# Reshaping a minibinder against Profilin-5

Profilin-5 belongs to the profilins, a family of small actin-binding proteins. Here it was the target of a 92-residue helical minibinder.

Target sequence: MSWQAYVDEHLMCDVGDGQGHHLTAAAIIGHDGSVWAQSANFPQFKPQEITDIMKDFDEPGHLAPTGMFLAGLKYMVIQGEPNAVIRGKKGAGGITIKKTGQSMVFGLYEEPVTPGQCNMVVERLGDYLIEQGL

Starting binder: GYEEVRRNYGELIIKMFVDFLSSDDDNEYLDLSDEELKKEVRLLVDWIVEERGVLDEYNEEEREEKKEELFDYVWERVLKAVEEKRRERAAQ

Folding the sequences together gives this model.
Amino acid sequence: MSWQAYVDEHLMCDVGDGQGHHLTAAAIIGHDGSVWAQSANFPQFKPQEITDIMKDFDEPGHLAPTGMFLAGLKYMVIQGEPNAVIRGKKGAGGITIKKTGQSMVFGLYEEPVTPGQCNMVVERLGDYLIEQGL
Amino acid sequence: GYEEVRRNYGELIIKMFVDFLSSDDDNEYLDLSDEELKKEVRLLVDWIVEERGVLDEYNEEEREEKKEELFDYVWERVLKAVEEKRRERAAQ
Repeated sequence: MSWQAYVDEHLMCDVGDGQGHHLTAAAIIGHDGSVWAQSANFPQFKPQEITDIMKDFDEPGHLAPTGMFLAGLKYMVIQGEPNAVIRGKKGAGGITIKKTGQSMVFGLYEEPVTPGQCNMVVERLGDYLIEQGL
Repeated sequence: GYEEVRRNYGELIIKMFVDFLSSDDDNEYLDLSDEELKKEVRLLVDWIVEERGVLDEYNEEEREEKKEELFDYVWERVLKAVEEKRRERAAQ
């Protein structure tokens, strides 16, 4: 399965509620910021934003005082699981980032998608990639 | 019990918000109306309660009641912090 197929079929899918709701945007990005695949509407982020995110995985809580930026948008963040998941909130929307051995899986959501639905979709793919050594 | 939950997680949420406010002089929350800010704080409290499972020991009805109590505790303190930052900004 191609990296784009993972994004299109496993991240931009129905979030599991049977109502056709899906993430706003999704991507699989290497630890160095290289884009392995992304949804067509994934925001154009800056390299420093990825560096900061990777640093927060290494030093949990690093971004909490300042917020996490993606494409200039600022999220209030918490660690979901240390060195594994960062979860962010912006209004009624948010972001989940799951770190794998070689990549990060990004999911952005807005209402009516819930934080839990986003977490499930993103972390399910991330867990699968980890099992595959990726 | 709930008193420990309020102290531990209420203070965590307050610290997260206060640190976030302090991160820059032009923080977006400083420009919200009090009603808009209240909605944002409520969304944040709901989010943390769900993500951390803070009130999972309570049934659904009790959980909503306790969540509202947690929100009231957090809101009062967050509003004070925002007003202080607004005054500091205005004095510059």

The site centered on the target's strands, at Lys74 to Ile78 and Arg87 to Lys90. Around them lay loop residues Pro65 to Gly67, Gly91 and Ala92, and helical residues including Pro115 and Asn119. All the structures here, and the effect of every substitution, were predicted by computer rather than measured.

## R52E

Binder Arg52, in helix 2, only grazed target Ile78 and Gln79. Introducing R52E was a large setback for predicted binding. The glutamate made no steady contact, and binder Trp47 lost target Val77 and Gly88, although new contacts formed elsewhere. Reversing the charge may have shifted how the helix sat.

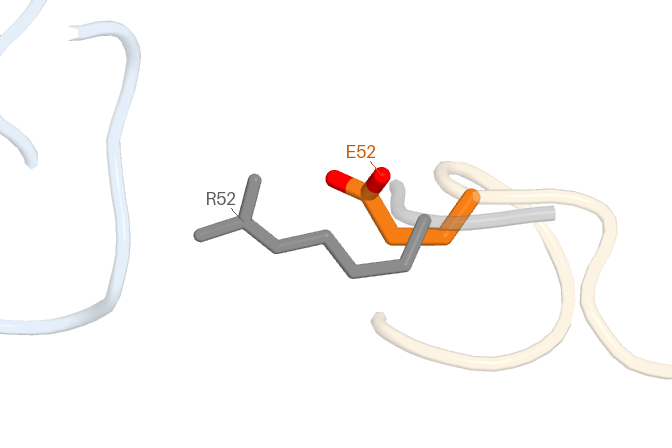
R52E with the old binder laid onto the new pose, the old side chain gray and the new one orange; target residues, blue in these close-ups, are too distant to appear. Each close-up shows one of several predicted models, with close polar atoms joined by dashes; the text counts only contacts that most of the models share.

## E51D/R52Y

Next to Arg52, binder Glu51 packed against target Ile78, formed a salt bridge with Arg87 and hydrogen-bonded to Asn119. In the E51D/R52Y variant, predicted recognition was poorer than in the running best. Asp51 kept only the salt bridge, perhaps because it is one carbon shorter, while Tyr52 hydrogen-bonded to the target's Gln79 backbone.

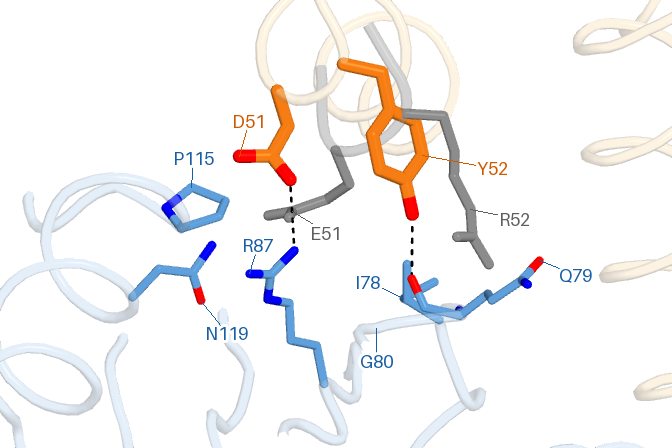
E51D/R52Y beside target Ile78, Gln79, Arg87 and Asn119.

## S23A/L43F

Binder Ser23, in helix 1, hydrogen-bonded to target Lys74, and Leu43, in helix 2, rested on target Gly91 and Ala92. The S23A/L43F variant was dropped, as it was predicted to bind far worse. No reliable pose emerged. The missing hydroxyl, the bulkier ring or both could have been responsible.

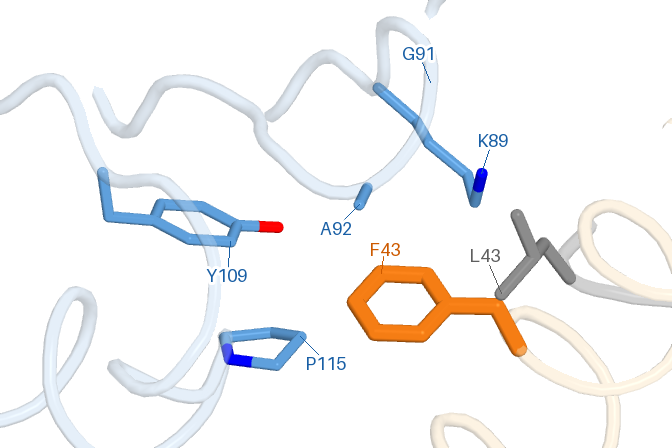
L43F near target Lys89, Gly91 and Ala92.

## W47F/E51N

Binder Trp47, in helix 2, spanned target Met76 to Ile78, Arg87 to Lys89, and Pro115. So here was the deal with W47F/E51N, which also replaced Glu51: it was predicted to bind about the same, and was not kept. Phe47 no longer reached Met76 or Val77. Asn51 retained Ile78 and Asn119, and traded the Arg87 salt bridge for packing and a backbone hydrogen bond. New contacts, including a salt bridge from binder Glu40 to target Lys89, may have offset the losses.

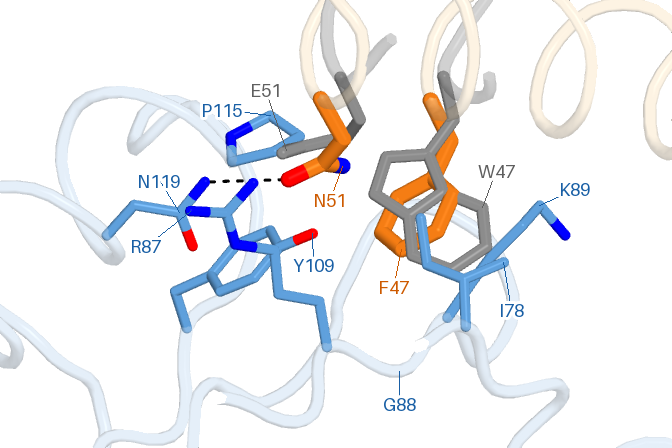
W47F/E51N among target Ile78, Arg87, Lys89, Pro115 and Asn119.

## K15R/V45F

Neither binder Lys15, in helix 1, nor Val45, in helix 2, touched the target steadily. K15R/V45F brought a large improvement in predicted binding and became the running best. The new side chains also stayed off the target, but binder Phe20 gained a backbone hydrogen bond to target Lys74, and binder Leu44 packed against target Lys89. The effect was probably indirect, and neither substitution can be credited alone.

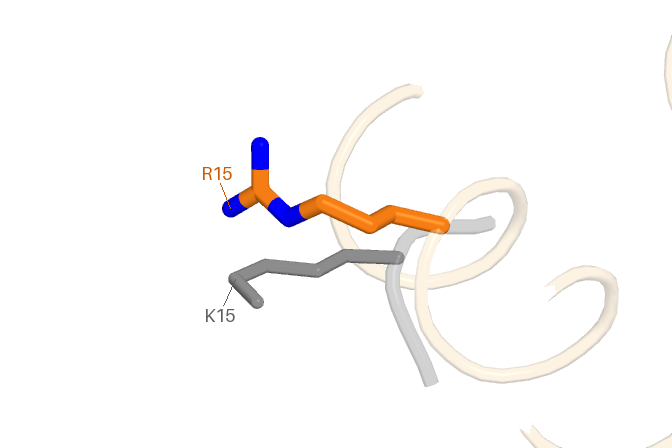
K15R, with no target residue near enough to draw.

## E51N/R52L

Binder Arg52 now packed against target Ile78 and hydrogen-bonded to the Gln79 backbone, while Glu51 held its earlier partners. In the E51N/R52L variant, modelled recognition was far poorer than in the running best. Asn51 kept only target Asn119, and Leu52 had no lasting contact. Since Asn51 had been tolerated in another pairing, losing the arginine may have mattered.

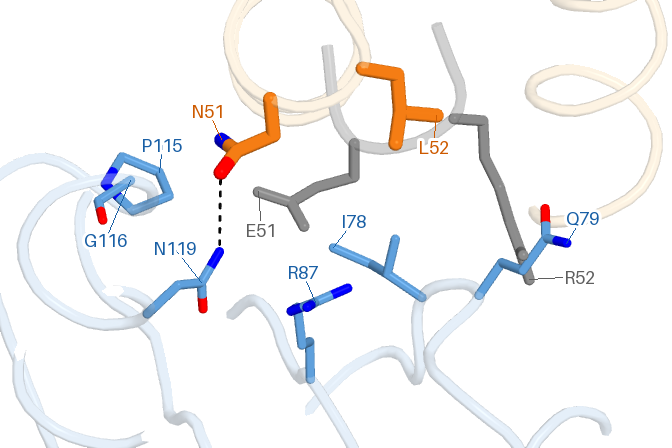
E51N/R52L near target Ile78, Gln79, Arg87 and Asn119.

## W47F/R52K

This design replaced binder Trp47, which lay across both target strands, and Arg52, beside target Ile78 and Gln79. W47F/R52K was discarded, with much weaker predicted binding. Phe47 touched only target Ile78, Lys89 and Pro115. Lys52 preserved the Gln79 hydrogen bond, but both it and binder Glu51 were off Ile78. Keeping a ring and a positive charge was apparently not enough.

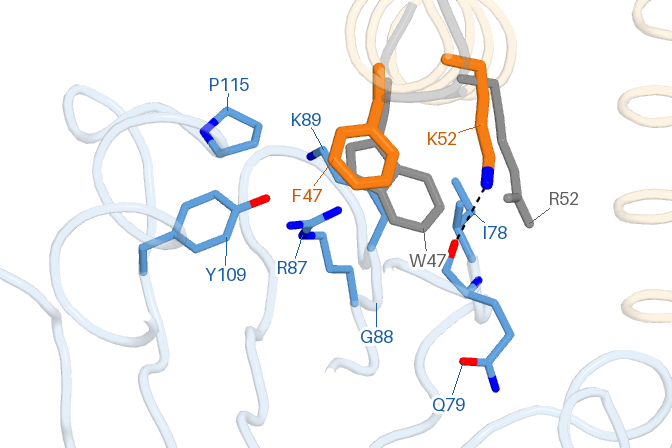
W47F/R52K beside target Ile78, Gln79, Lys89 and Pro115.

## S23G/E51N

Binder Ser23 bonded to target Lys74, and Glu51 to Arg87 and Asn119. The verdict on S23G/E51N was far worse predicted binding. The binder could not be placed with confidence. Glycine lacks the hydroxyl and tends to loosen helices, though its effect was not separated from that of Asn51.

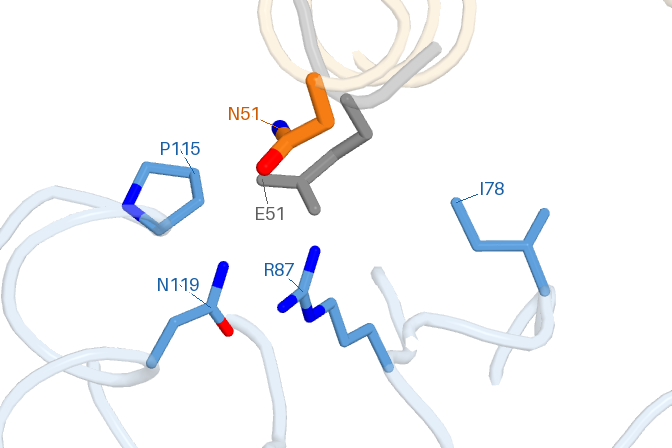
E51N laid onto the earlier design's pose, near target Ile78, Arg87 and Asn119.

## Y29F/L44M

Binder Tyr29, in a loop, brushed target Lys90, while Leu44 packed against target Met76 and Lys89. Y29F/L44M was a setback for predicted binding. Met44 kept both partners, and Phe29 had none. Some packing appeared elsewhere, but binder Phe20 lost target Gly67, Glu51 lost Ile78, and Arg52 lost its Gln79 bond, suggesting a less favorable seating.

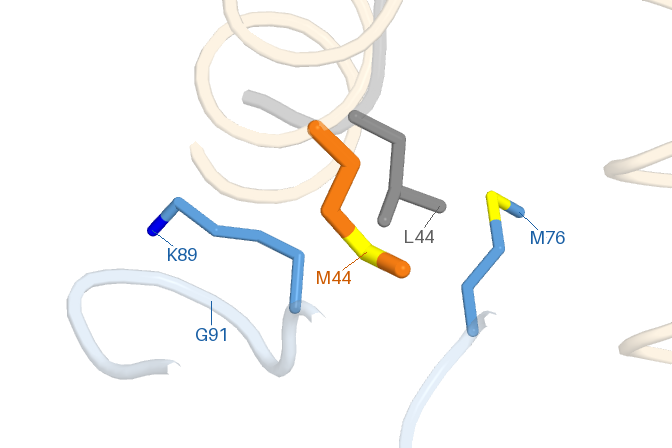
L44M beside target Met76, Lys89 and Gly91.

## W47M

Here only binder Trp47 changed, with its broad footprint from target Met76 to Pro115. In the W47M variant, predicted recognition fell far below that of the running best. No dependable pose was found. Methionine is hydrophobic, but its flexible chain probably could not stand in for a wide, flat ring.

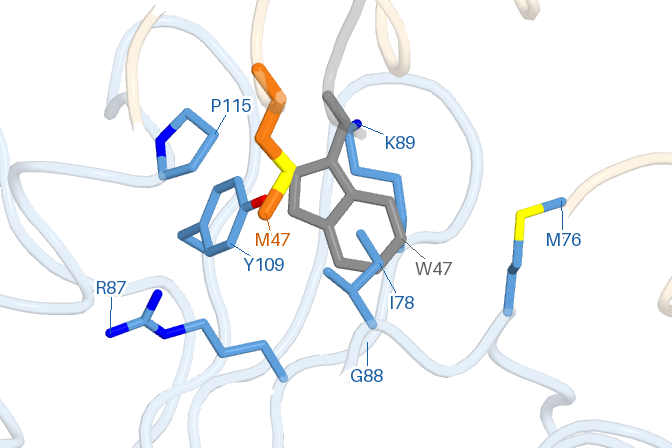
W47M among target Met76, Ile78, Arg87, Lys89 and Pro115.

## F20L

Binder Phe20, in helix 1, covered target Gly67, Lys74, Tyr75 and Met76, and had a backbone hydrogen bond to Lys74. F20L was predicted to bind worse and was dropped. Leucine kept only the packing on Lys74 and Met76, so it was likely too small for this patch.

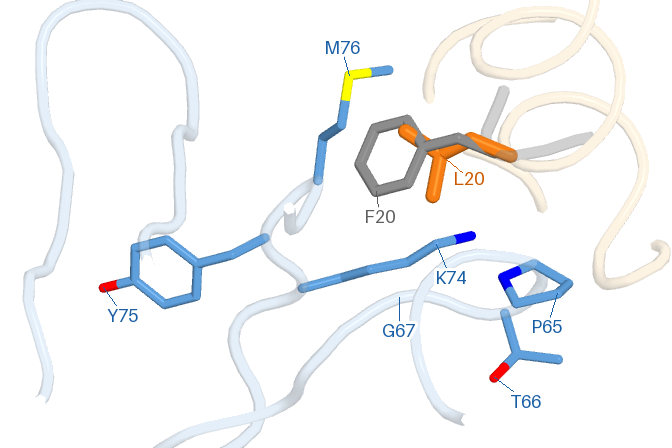
F20L near target Gly67, Lys74, Tyr75 and Met76.

## E28D/E51K

Binder Glu28, in a loop, formed a salt bridge with target Lys90, as Glu51 did with Arg87. With E28D/E51K, the binder was expected to hold the target far less well. Its pose was uncertain. A lysine facing Arg87 plausibly turned attraction into repulsion, and the role of Asp28 stayed unclear.

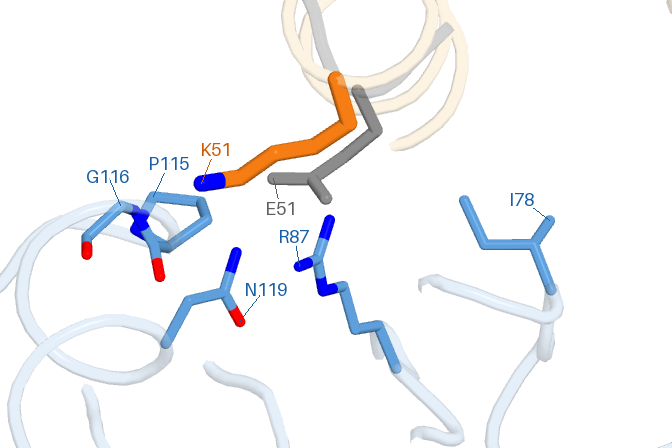
E51K laid onto the earlier design's pose, near target Ile78, Arg87 and Asn119.

## W47V

This substitution put valine in place of binder Trp47, which bridged the target's strands. W47V was a major setback for modelled binding. Valine reached only target Ile78, Lys89 and Pro115, and binder Glu51 and Arg52 stopped packing against Ile78. A few contacts formed elsewhere, but the small side chain presumably left too much surface uncovered.

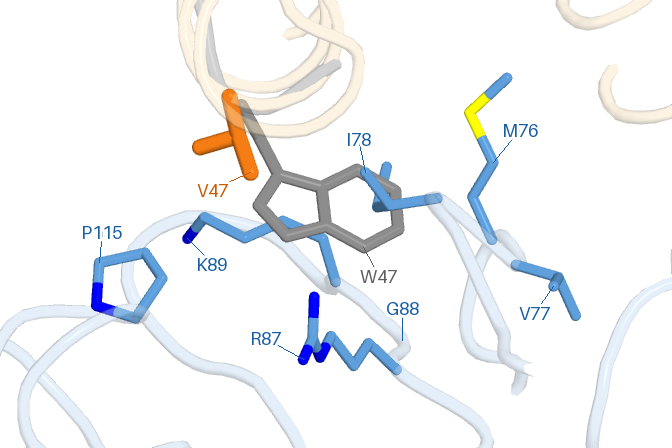
W47V among target Met76, Ile78, Arg87, Lys89 and Pro115.

## N27S

Binder Asn27, in a loop, made only glancing contact with target Lys74. In the N27S variant, predicted recognition improved, making it the new running best. Serine had no steady target contact, so the contacts did not explain the gain.

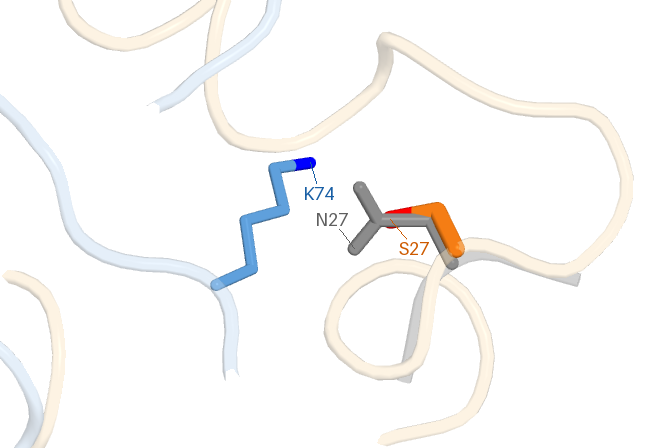
N27S near target Lys74.

## E51K

This time binder Glu51, partner of target Ile78, Arg87 and Asn119, changed alone. E51K was rejected, with far weaker predicted binding. Again there was no trustworthy pose. The lysine was enough by itself to cause this, consistent with repulsion from Arg87.

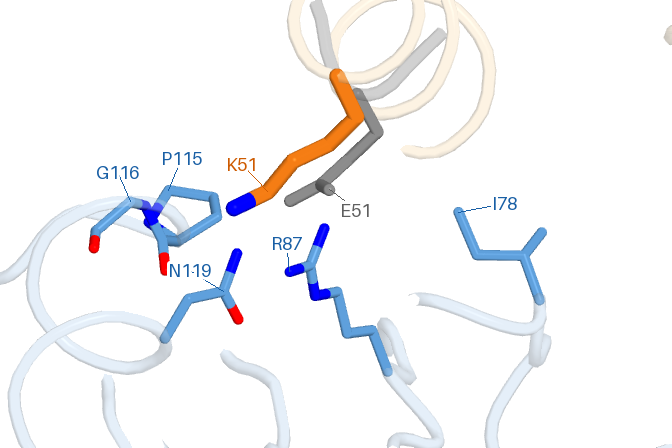
E51K laid onto the earlier design's pose, beside target Ile78, Arg87 and Asn119.

## S23T/E40R

Besides its bond to target Lys74, binder Ser23 now packed against Thr66 and hydrogen-bonded to its backbone. Binder Glu40, in helix 2, skimmed target Gly91. As for S23T/E40R, it was predicted to bind far worse. Thr23 lost the Thr66 backbone bond but kept the rest, Arg40 had no steady partner, and binder Ile48 left target Ile78. Threonine's extra methyl, or a positive charge near the target's Lys89, might have been the cause.

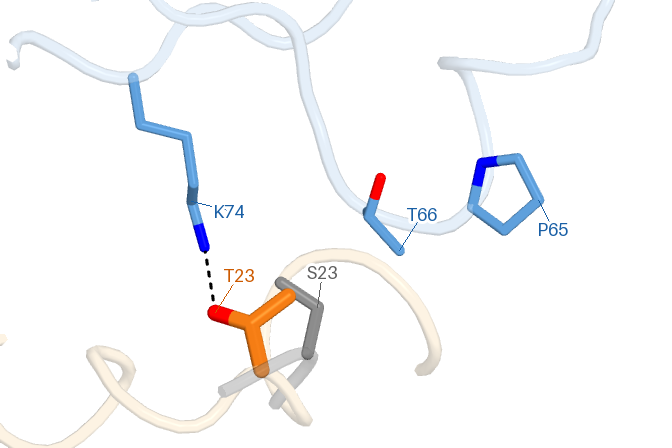
S23T beside target Pro65, Thr66 and Lys74.

## S23N/E40L

Binder Ser23, against target Thr66 and Lys74, and Glu40, near Gly91, changed together again. S23N/E40L was a severe setback for predicted binding. The pose was too uncertain to read contacts from. Asparagine may have fitted the serine's niche poorly, but the loss of Glu40 could also have counted.

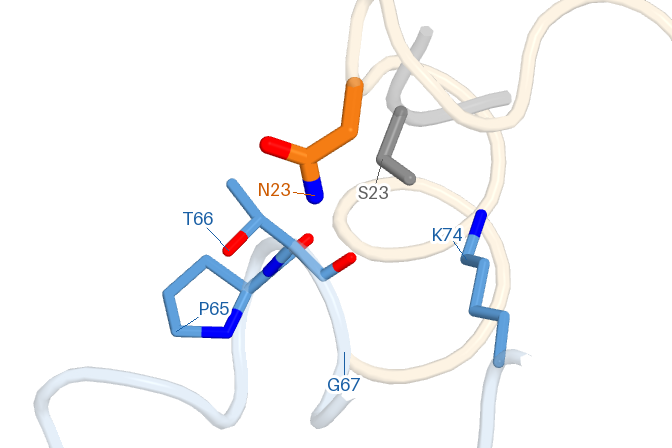
S23N laid onto the earlier design's pose, near target Pro65, Thr66, Gly67 and Lys74.

## S22T/K66Y

Binder Ser22, in helix 1, and Lys66, in helix 3, had no steady target contacts. In the S22T/K66Y variant, predicted recognition improved over the running best, and both substitutions were kept. Neither new residue engaged the target. Binder Asp19 gained packing on target Pro65, while Ser23 lost its Thr66 backbone bond, an exchange that did not clearly explain the result.

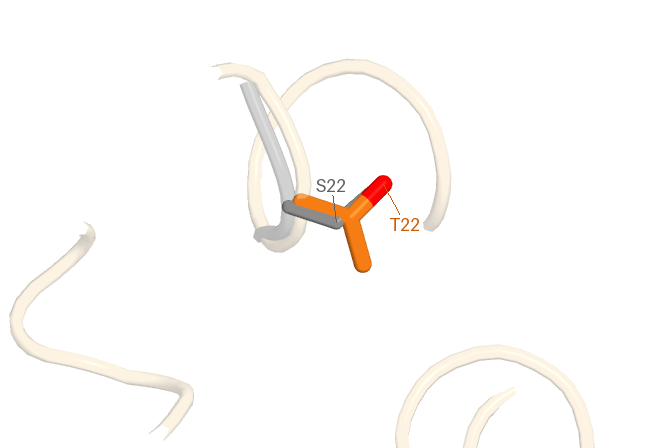
S22T, with no target residue close enough to show.

## What this target wants

The best design overall carried K15R/S22T/N27S/V45F/K66Y. It was predicted to bind far better than the start, with a confidently modelled interface.

Final binder: GYEEVRRNYGELIIRMFVDFLTSDDDSEYLDLSDEELKKEVRLLFDWIVEERGVLDEYNEEEREEYKEELFDYVWERVLKAVEEKRRERAAQ

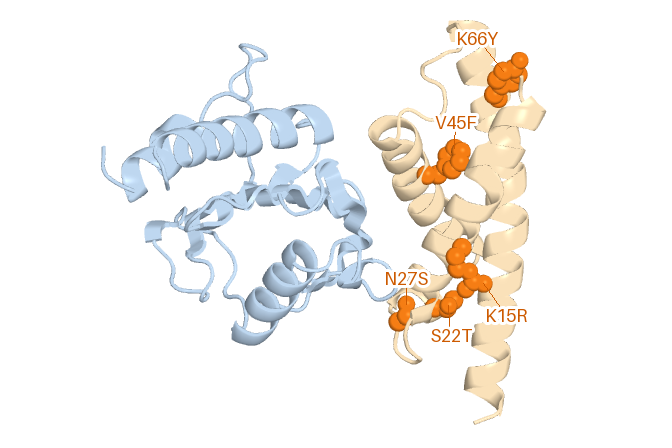
The whole final complex, with the target pale blue, the binder pale orange and the side chains changed from the start as orange spheres.

The predictions favored a hydrophobic center, with binder Met16, Phe17, Phe20, Leu44 and Trp47 gathered on target Met76, and Leu43 on Gly91. Positions 20 and 47 did best with large aromatic rings. Aliphatic replacements fared worse at both, and Phe47 broke even in only one of its pairings.

Around that center, the predictions favored acidic side chains facing the target's positive charges: binder Glu51 at Arg87 and Glu28 at Lys90, though the latter was never changed alone. Lysine at 51 was the clearest charge to avoid, along with glutamate at 52. Arg52 looked worth keeping, although it was not among the final steady contacts. So did the small hydroxyl side chain of Ser23, against target Thr66 and Lys74, though it was only replaced in pairs.

None of the retained substitutions touched the target steadily. The predicted gains came from keeping the main contact residues and varying the binder around them.